# Fitting a nanobody to a Jannaschia Hint domain

This site on a Hedgehog/Intein (Hint) domain-containing protein from Jannaschia mixes acidic, basic and oily side chains across strands, helices and loops. A binder must cover the oily ones without stranding charges that would rather stay in water. All structures and binding effects here are predictions and may be mistaken.

Target sequence: MSQPRIFAAPSANPETDVAPRPKRVSPDVEPAPRRVPALDAGPEALPCLHAGVRVQTPDGAVLVEVLKAGQRVVLHGGQEATLTNVERFVISRPDWAYRAPTWPIRVPVGALGNTAPLRLSPGMRVLLQGPAVSERCGGEVLVAIRDLVGIGGIARDRPLSDIRYFQLSLPDHALLSVEGAYCETAPAGPRLVRPEAERGAARIAFASMSGRPLLE

Starting nanobody: QVQLQESGGGLVQPGGSLRLSCAASGDFIRILSMGWYRQAPGHQRELVAVKYSTGSATYTESVKGRFTISRDNARKMVYLQMNSLKPEDTAVYYCNAVVSYRRGYVERERDYWGQGTQVTVSS

Modelled complex:
């Protein structure tokens, strides 16, 4: 039996023919996005902030819609980094009206320790931390905000006008300071990602921390 | 992809003039705006002037009356005429274009940047 370890590590799926296929950049990633061709990966699946959200900068908090590449932002931990890109996505009423999965997720004041309400793309990952998270998840975790819907008043938010999403990019994966919450940038990073099987533990830990009834 | 090429920077005495030019090339459908930003050492990049496809323009307060932005849509060029230059205008000047395209149900808008051209105002 001449074999087979030589036959190489399994390659990524052919679906990675486009560079941005959300490959195993994150070990043990949550597999909600099965295959992400560029066309099927709308901004609702990307880590976007909605217009009106304020991002911490060295000169104070500013509306995300005024940020451009070359400007500095404040990260989790207090360090600063320079944006390499900001991409804007607009989904108008005819397109979002029958596409509820595109709608932003509203985060009430305090639900993530945030000092103002947030509107985030469903695919935006946010940092959960604290004793309950550490005990149930083995450390801090990065969770898509859509997976927290129904906890702490977090809910899908029907738009009143155009959906305006902004994806901020840094040279390396990082977490932005956003009104006291911590939200991921592009590119995605593996070191804060937990396996899909642990998502339930993260929800339970978060629910216990929020102190709010789950049935909303 | 869009590429932007700046030209026209240099050294000038206070009170002097320079004209910056920027050419856009590459694959794009619609340019929503073209403009100029600048960055001095120790400062963030800041808006100088932007010309929208509608024909309107905006300027940062410190350059109003001294700088004029103009655009040649047919040649995909933008110009910045800088008069009455001051030492405070010393910076690297970057051309910017905002390009729009529709893909599926989403309108995408992306910034493109040139590599920058140095403007130095000193006696």
């Amino acid at each position: 039996m001449s074999q087979p370890r030589i036959f190489a590590a399994p390659s990524a799926n052919p679906e990675t023919d486009v560079a941005p296929r959300p490959k195993r950049v994150s070990p043990d990633v949550e597999p909600a996005p099965r295959r992400v061709p560029a066309l099927d990966a709308g901004p609702e699946a990307l880590p976007c902030l909605h217009a009106g959200v304020r991002v911490q900068t060295p000169d104070g908090a500013v509306l995300v819609e005024v940020l451009k590449a070359g400007q500095r932002v404040v990260l989790h931990g207090g360090q600063e980094a320079t944006l390499t890109n900001v991409e804007r996505f607009v989904i108008s009423r005819p397109d979002w009206a029958y596409r509820a999965p595109t709608w932003p997720i509203r985060v009430p004041v305090g639900a993530l320790g945030n000092t103002a309400p947030l509107r985030l793309s469903p695919g935006m990952r946010v940092l959960l931390q604290g004793p309950a998270v550490s005990e149930r998840c083995g450390g801090e975790v990065l969770v898509a905000i859509r997976d927290l819907v129904g906890i702490g008043g977090i809910a899908r938010d029907r738009p009143l006008s155009d959906i305006r999403y902004f994806q901020l990019s840094l040279p390396d994966h990082a977490l932005l300071s956003v009104e006291g919450a911590y939200c991921e940038t592009a590119p995605a990073g593996p070191r804060l990602v937990r396996p899909e099987a642990e998502r339930g533990a993260a929800r339970i830990a978060f629910a216990s921390m929020s102190g709010r009834p789950l049935l909303e | 992809q869009v590429q932007l090429q700046e030209s026209g920077g240099g050294l000038v005495q206070p009170g002097g003039s320079l004209r910056l030019s920027c050419a856009a090339s590459g694959d794009f459908i619609r340019i929503l705006s073209m403009g100029w930003y600048r960055q001095a050492p120790g400062h963030q990049r800041e808006l100088v002037a932007v010309k929208y496809s509608t024909g309107s323009a905006t300027y940062t307060e410190s350059v109003k009356g001294r700088f004029t932005i103009s655009r040649d849509n047919a040649r995909k060029m933008v110009y910045l005429q800088m008069n009455s230059l001051k030492p405070e205008d010393t910076a690297v000047y970057y051309c910017n274009a905002v390009v729009s395209y529709r893909r599926g149900y989403v309108e995408r808008e992306r910034d493109y940047w040139g590599q920058g051209t140095q403007v130095t105002v000193s006696s």

Numbering is sequential along each chain, with no antibody scheme. Residues belong to the nanobody unless marked as the target's. The starting design is the current lead until a variant outperforms it.

## CDR3 and its partners

Problem: What does R102A/R103Y/E109S do? Arg102 forms a salt bridge with target Asp95, Arg103 has no steady contact, and Glu109 holds target Arg88 by a salt bridge and a backbone hydrogen bond.

Solution: The variant underperforms in silico and is dropped. In a shifted pose, Tyr103 lies along target Val36 to Leu39 and Ser109 keeps the backbone bond. Both salt bridges vanish, probably costing more than the tyrosine adds.

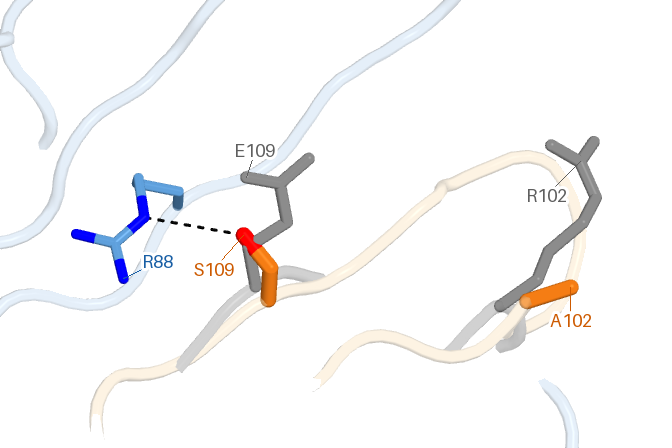
E109S and R102A with target Arg88, the old binder overlaid on the new pose; old side chains are gray, new ones orange and target residues blue. Dashes in these pictures mark polar contacts in a single prediction; a bond that most other predictions lack is treated as absent in the text.

Problem: How does Y105S/D111K fare? Tyr105 hydrogen-bonds to target Glu44 and nestles among target Ile91, Asp95, Arg99 and Thr102. Asp111 pairs with target Lys68.

Solution: It underperforms heavily in silico, and no reliable pose emerges. Serine cannot fill the ring's space, and lysine would face a like charge, so either could be responsible.

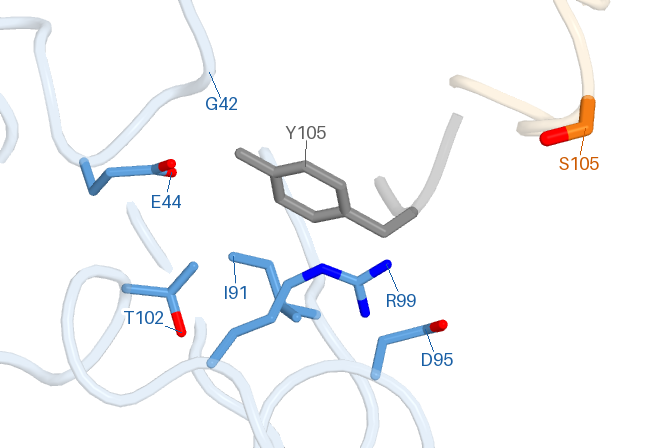
Y105S, overlaid on the earlier pose, with target Glu44, Ile91, Asp95 and Arg99.

Problem: What follows from Y101A/R108V? Tyr101 only grazes target Glu87, while Arg108 rests on target Phe89.

Solution: This variant outperforms the current lead in silico and replaces it. The pose shifts, Ala101 makes no steady contact, and Val108 meets both Glu87 and Phe89 of the target. Valine is oily and favors strand geometry, which plausibly suits this stretch, though Y101A may contribute.

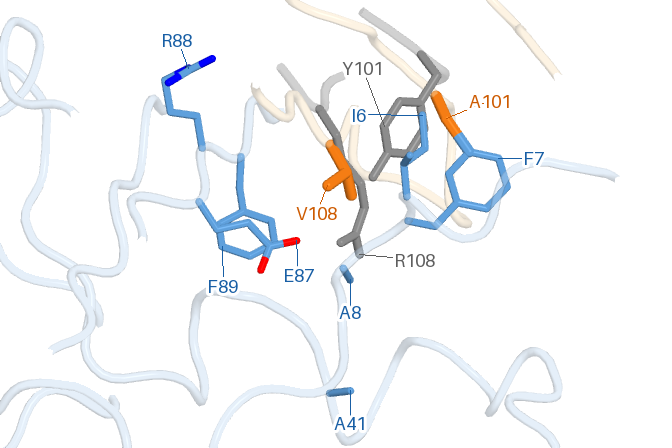
R108V and Y101A near target Glu87, Arg88 and Phe89.

Problem: What about N96R/R103A/R110Y? Asn96 brushes target Lys68, Arg103 has no steady partner, and Arg110 lightly touches target Glu87 and Arg88.

Solution: The variant underperforms by a wide margin in silico and has no dependable pose. Arg96 might repel the target's Lys68, but the mutations cannot be separated.

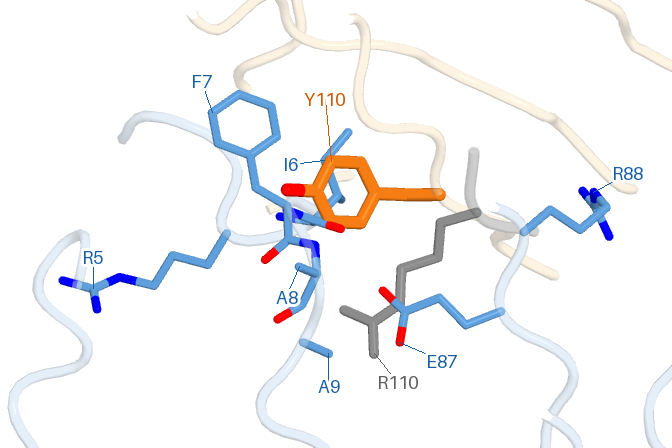
R110Y, overlaid on the earlier pose, near target Glu87 and Arg88.

## The base of CDR3 and the CDR1 flank

Problem: Does G26M/R110K matter? Gly26 in CDR1 has no steady contact, and Arg110 skims target Glu87 and Arg88.

Solution: The variant roughly matches the current lead in silico and is not kept. The pose shifts, Met26 finds no partner, and Lys110 just reaches target Glu87. Exchanging one loosely engaged positive charge for another seems to change little.

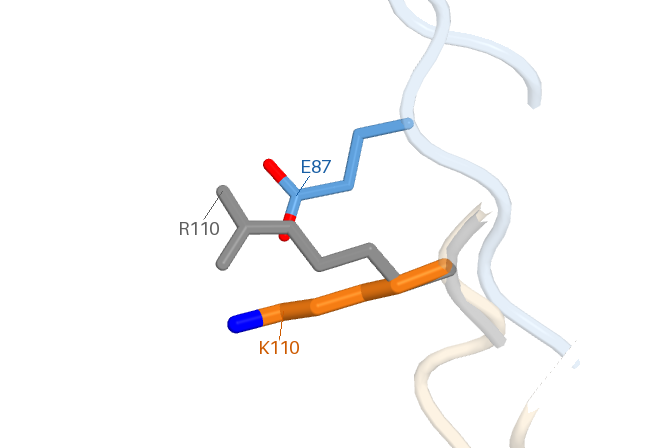
R110K with target Glu87, the old binder overlaid on the new pose.

Problem: And R110K/D111P? Arg110 is again loosely engaged, whereas Asp111 lies against target Lys68 and forms salt bridges with it and target Arg88.

Solution: In silico it underperforms severely. The nanobody sits differently, with Lys110 against target Glu87 and Pro111 grazing target Asn85 and Val86. Since R110K was tolerated in the previous variant, suspicion falls on proline, which removes the charge and constrains the backbone.

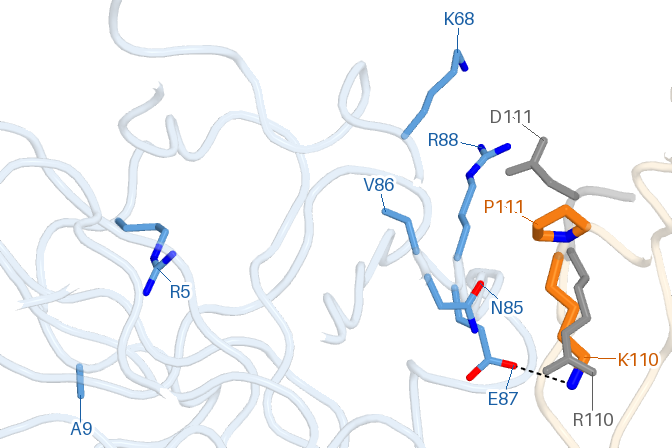
D111P and R110K near target Lys68, Glu87 and Arg88.

## The CDR3 tip and the paired strand

Problem: What comes of I29E/Y105R? Ile29 has no steady contact, and Tyr105 sits between target Glu44, Ile91, Asp95, Arg99 and Thr102.

Solution: The current lead stays, as this variant underperforms in silico. Glu29 finds no partner. In a shifted pose, Arg105 forms a salt bridge with target Asp95 but approaches the like-charged target Arg99 and abandons the ring's other partners. The new ion pair is apparently poor compensation.

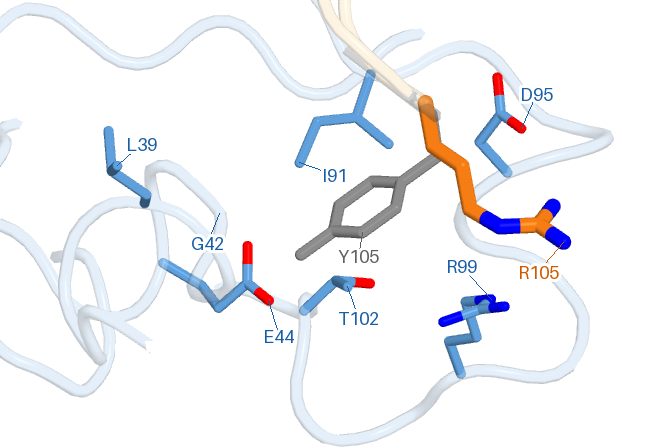
Y105R among target Glu44, Ile91, Asp95 and Arg99.

Problem: How does D27I/V98L/E107I compare? Asp27 has no steady contact, Val98 brushes target Lys68 and Arg88, and Glu107 pairs backbone to backbone with target Val90.

Solution: It outperforms in silico and becomes the current lead. Ile107 keeps the backbone bond and adds contact with target Ser11, Leu98 grazes target Arg88, and Ile27 stays unengaged. The pose shifts and Glu109 loses its salt bridge. Strand-favoring isoleucine may steady the pairing, but no mutation can be credited alone.

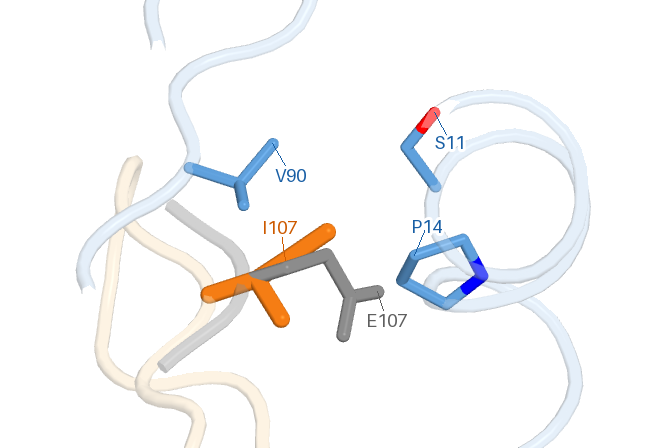
E107I with target Ser11 and Val90, the old binder overlaid on the new pose.

Problem: What is the effect of S56G/Y105N? Ser56 in CDR2 has no steady contact, while Tyr105 retains its pocket and its hydrogen bond to target Glu44.

Solution: The variant underperforms sharply in silico. The pose shifts, Gly56 remains unengaged, and Asn105 scarcely reaches target Asp95. Asparagine can hydrogen-bond but probably lacks the reach and surface this pocket needs.

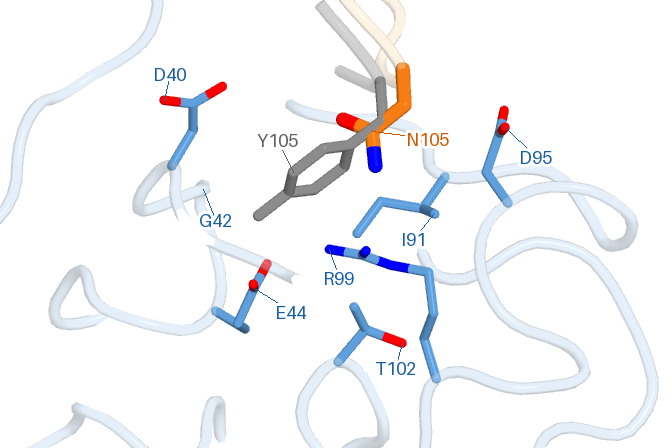
Y105N with target Glu44, Ile91, Asp95 and Arg99.

Problem: Where does V108Y/E109Y lead? Val108 touches target Glu87 and Phe89, and Glu109 lies against target Arg88, bonded to its backbone.

Solution: This pair underperforms in silico. In a shifted pose, Tyr108 touches only target Phe89. Tyr109 keeps the backbone bond and covers target Arg88 and Val90, while Trp113 gains target Ala69. The contacts do not clearly explain the loss, though removing a negative charge beside the target's Arg88 may matter.

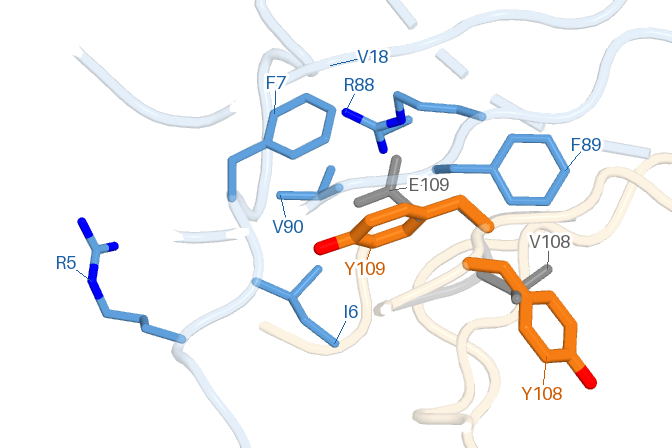
E109Y and V108Y along target Arg88, Phe89 and Val90.

Problem: What happens with R102S/V108A? Arg102 pairs with target Asp95, and Val108 spans target Glu87 and Phe89.

Solution: The variant greatly underperforms in silico. Ser102 has no steady partner, and Ala108 retains only target Phe89. As the pose shifts, Glu109 regains its salt bridge but Arg110 loses one it now makes with target Glu87. Lost charge pairing and thinner packing probably both hurt.

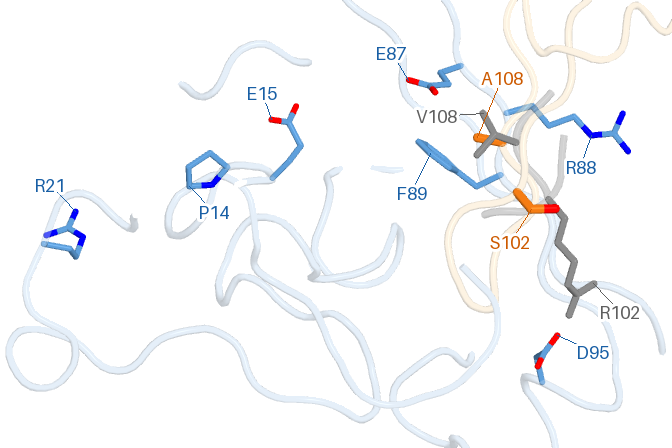
V108A and R102S near target Glu87, Phe89 and Asp95.

Problem: How about Y105D/I107Y? Tyr105 fills its pocket beside target Asp95, and Ile107 touches target Ser11 while bonding to target Val90.

Solution: In silico, it underperforms by a long way. Asp105 sits against the like-charged target Asp95, and Tyr107 keeps only the backbone bond. Glu109 recovers its salt bridge in the shifted pose, but repulsion and a vacated pocket likely outweigh that.

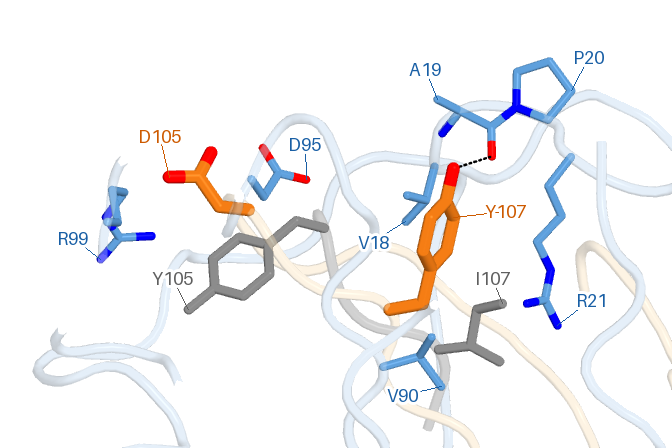
Y105D and I107Y near target Val90, Asp95 and Arg99.

## The charged rim and neighboring loops

Problem: What does L98D/R110K bring? Leu98 grazes target Arg88, and Arg110 forms a salt bridge with target Glu87.

Solution: It underperforms badly in silico. Asp98 and Glu109 both pair with target Arg88, but Lys110 loses the bridge to target Glu87. The pose shifts, costing Gln44 its contacts with target Gln71 and Arg72, and Asp111 its packing on target Lys68. The new charge pair may pull the nanobody out of position, and lysine may substitute less well now that Arg110 has a firm partner.

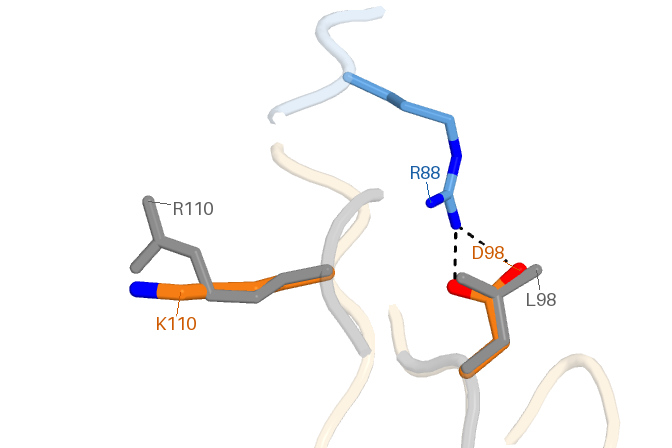
R110K and L98D with target Arg88, the old binder overlaid on the new pose.

Problem: How does R103K/Y105R perform? Arg103 brushes target Leu39, and Tyr105 occupies its usual pocket.

Solution: The variant underperforms strongly in silico. The pose shifts and Glu109 regains its bridge, but Lys103 has no steady contact. Arg105 lies against target Asp95 and Arg99, this time without a salt bridge. Losing the ring while facing a like charge is the likely cost.

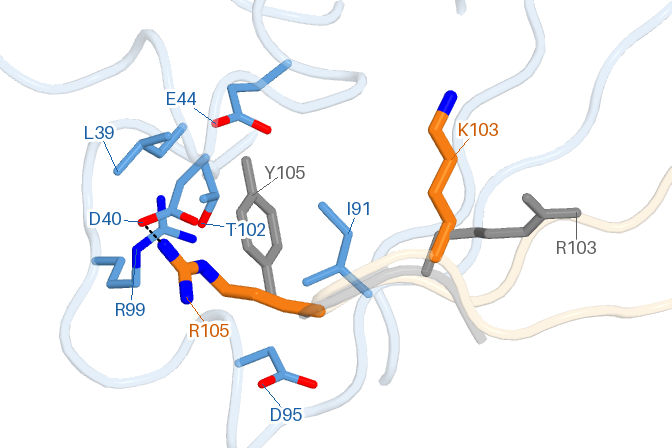
Y105R and R103K near target Leu39, Glu44, Asp95 and Arg99.

Problem: What results from I29R/A101W? Neither Ile29 nor Ala101 steadily touches the target.

Solution: The variant outperforms in silico and takes over as the current lead. Neither new side chain makes a steady contact, so direct interactions do not explain the gain. The pose shifts and Glu109 again bridges to target Arg88, although that also happens in several unsuccessful variants.

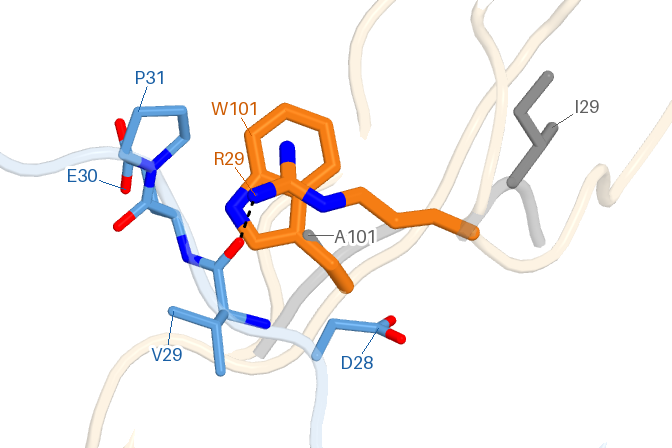
I29R and A101W with target Asp28 to Pro31, the old binder overlaid on the new pose.

Problem: What does Y52T/S53G/D111E change? Tyr52 and Ser53 in CDR2 have no steady contacts, and Asp111 lies against target Lys68 in a salt bridge.

Solution: It underperforms in silico and is set aside. In a shifted pose, Glu111 keeps the contacts with target Lys68 and also bridges to target Arg88, while Thr52 and Gly53 remain unengaged. The contacts offer no explanation, though the CDR2 mutations might loosen the nanobody's own structure.

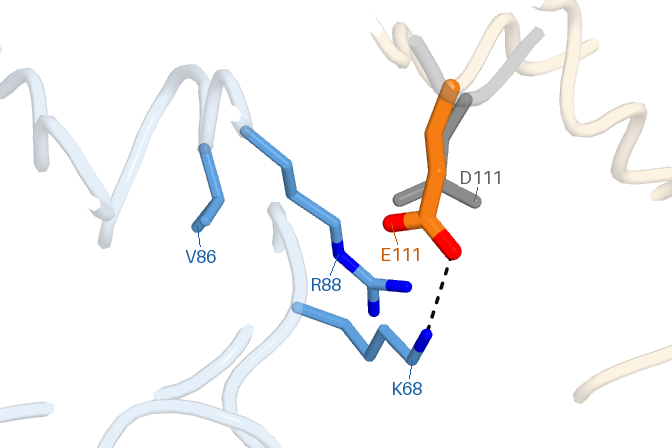
D111E with target Lys68, Val86 and Arg88.

## What this target wants

The best design carries D27I/I29R/V98L/Y101W/E107I/R108V. It far outperforms the start in silico, and its interface is predicted with confidence.

Final nanobody: QVQLQESGGGLVQPGGSLRLSCAASGIFRRILSMGWYRQAPGHQRELVAVKYSTGSATYTESVKGRFTISRDNARKMVYLQMNSLKPEDTAVYYCNALVSWRRGYVIVERDYWGQGTQVTVSS

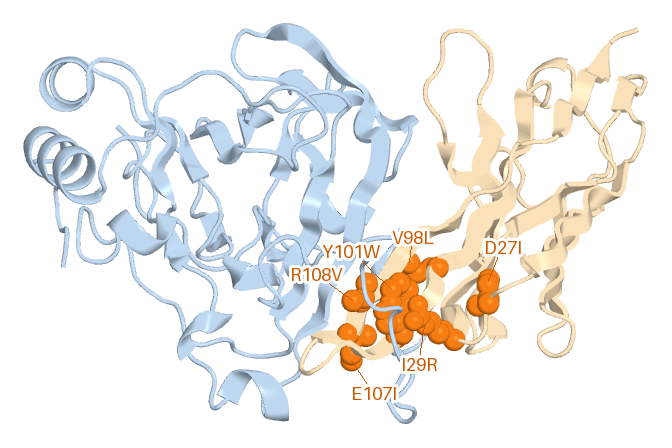
The whole final complex, with the target pale blue, the binder pale orange and side chains that differ from the start as orange spheres.

The predictions favor tyrosine at 105, filling the pocket around target Ile91 and hydrogen-bonding to target Gly42 and Glu44. Every variant with serine, asparagine, aspartate or arginine there underperforms, although each carries another mutation. They also favor oily, branched side chains at 106 to 108, along target Phe89 to Ile91, with the backbones of 107 and 109 paired to target Val90 and Arg88.

Around this core, the favored charges are Arg102 facing target Asp95, Glu109 facing target Arg88, Arg110 facing target Glu87 and Asp111 facing target Lys68. The framework completes the modelled interface: Tyr37 and Trp113 rest on target Lys68, while Gln44 and Arg45 engage the target's strand from Gly70 to Arg72.

The predictions argue against vacating the pocket at 105, removing Arg102, or placing proline or lysine at 111. They also caution against adding a salt bridge at the expense of existing packing.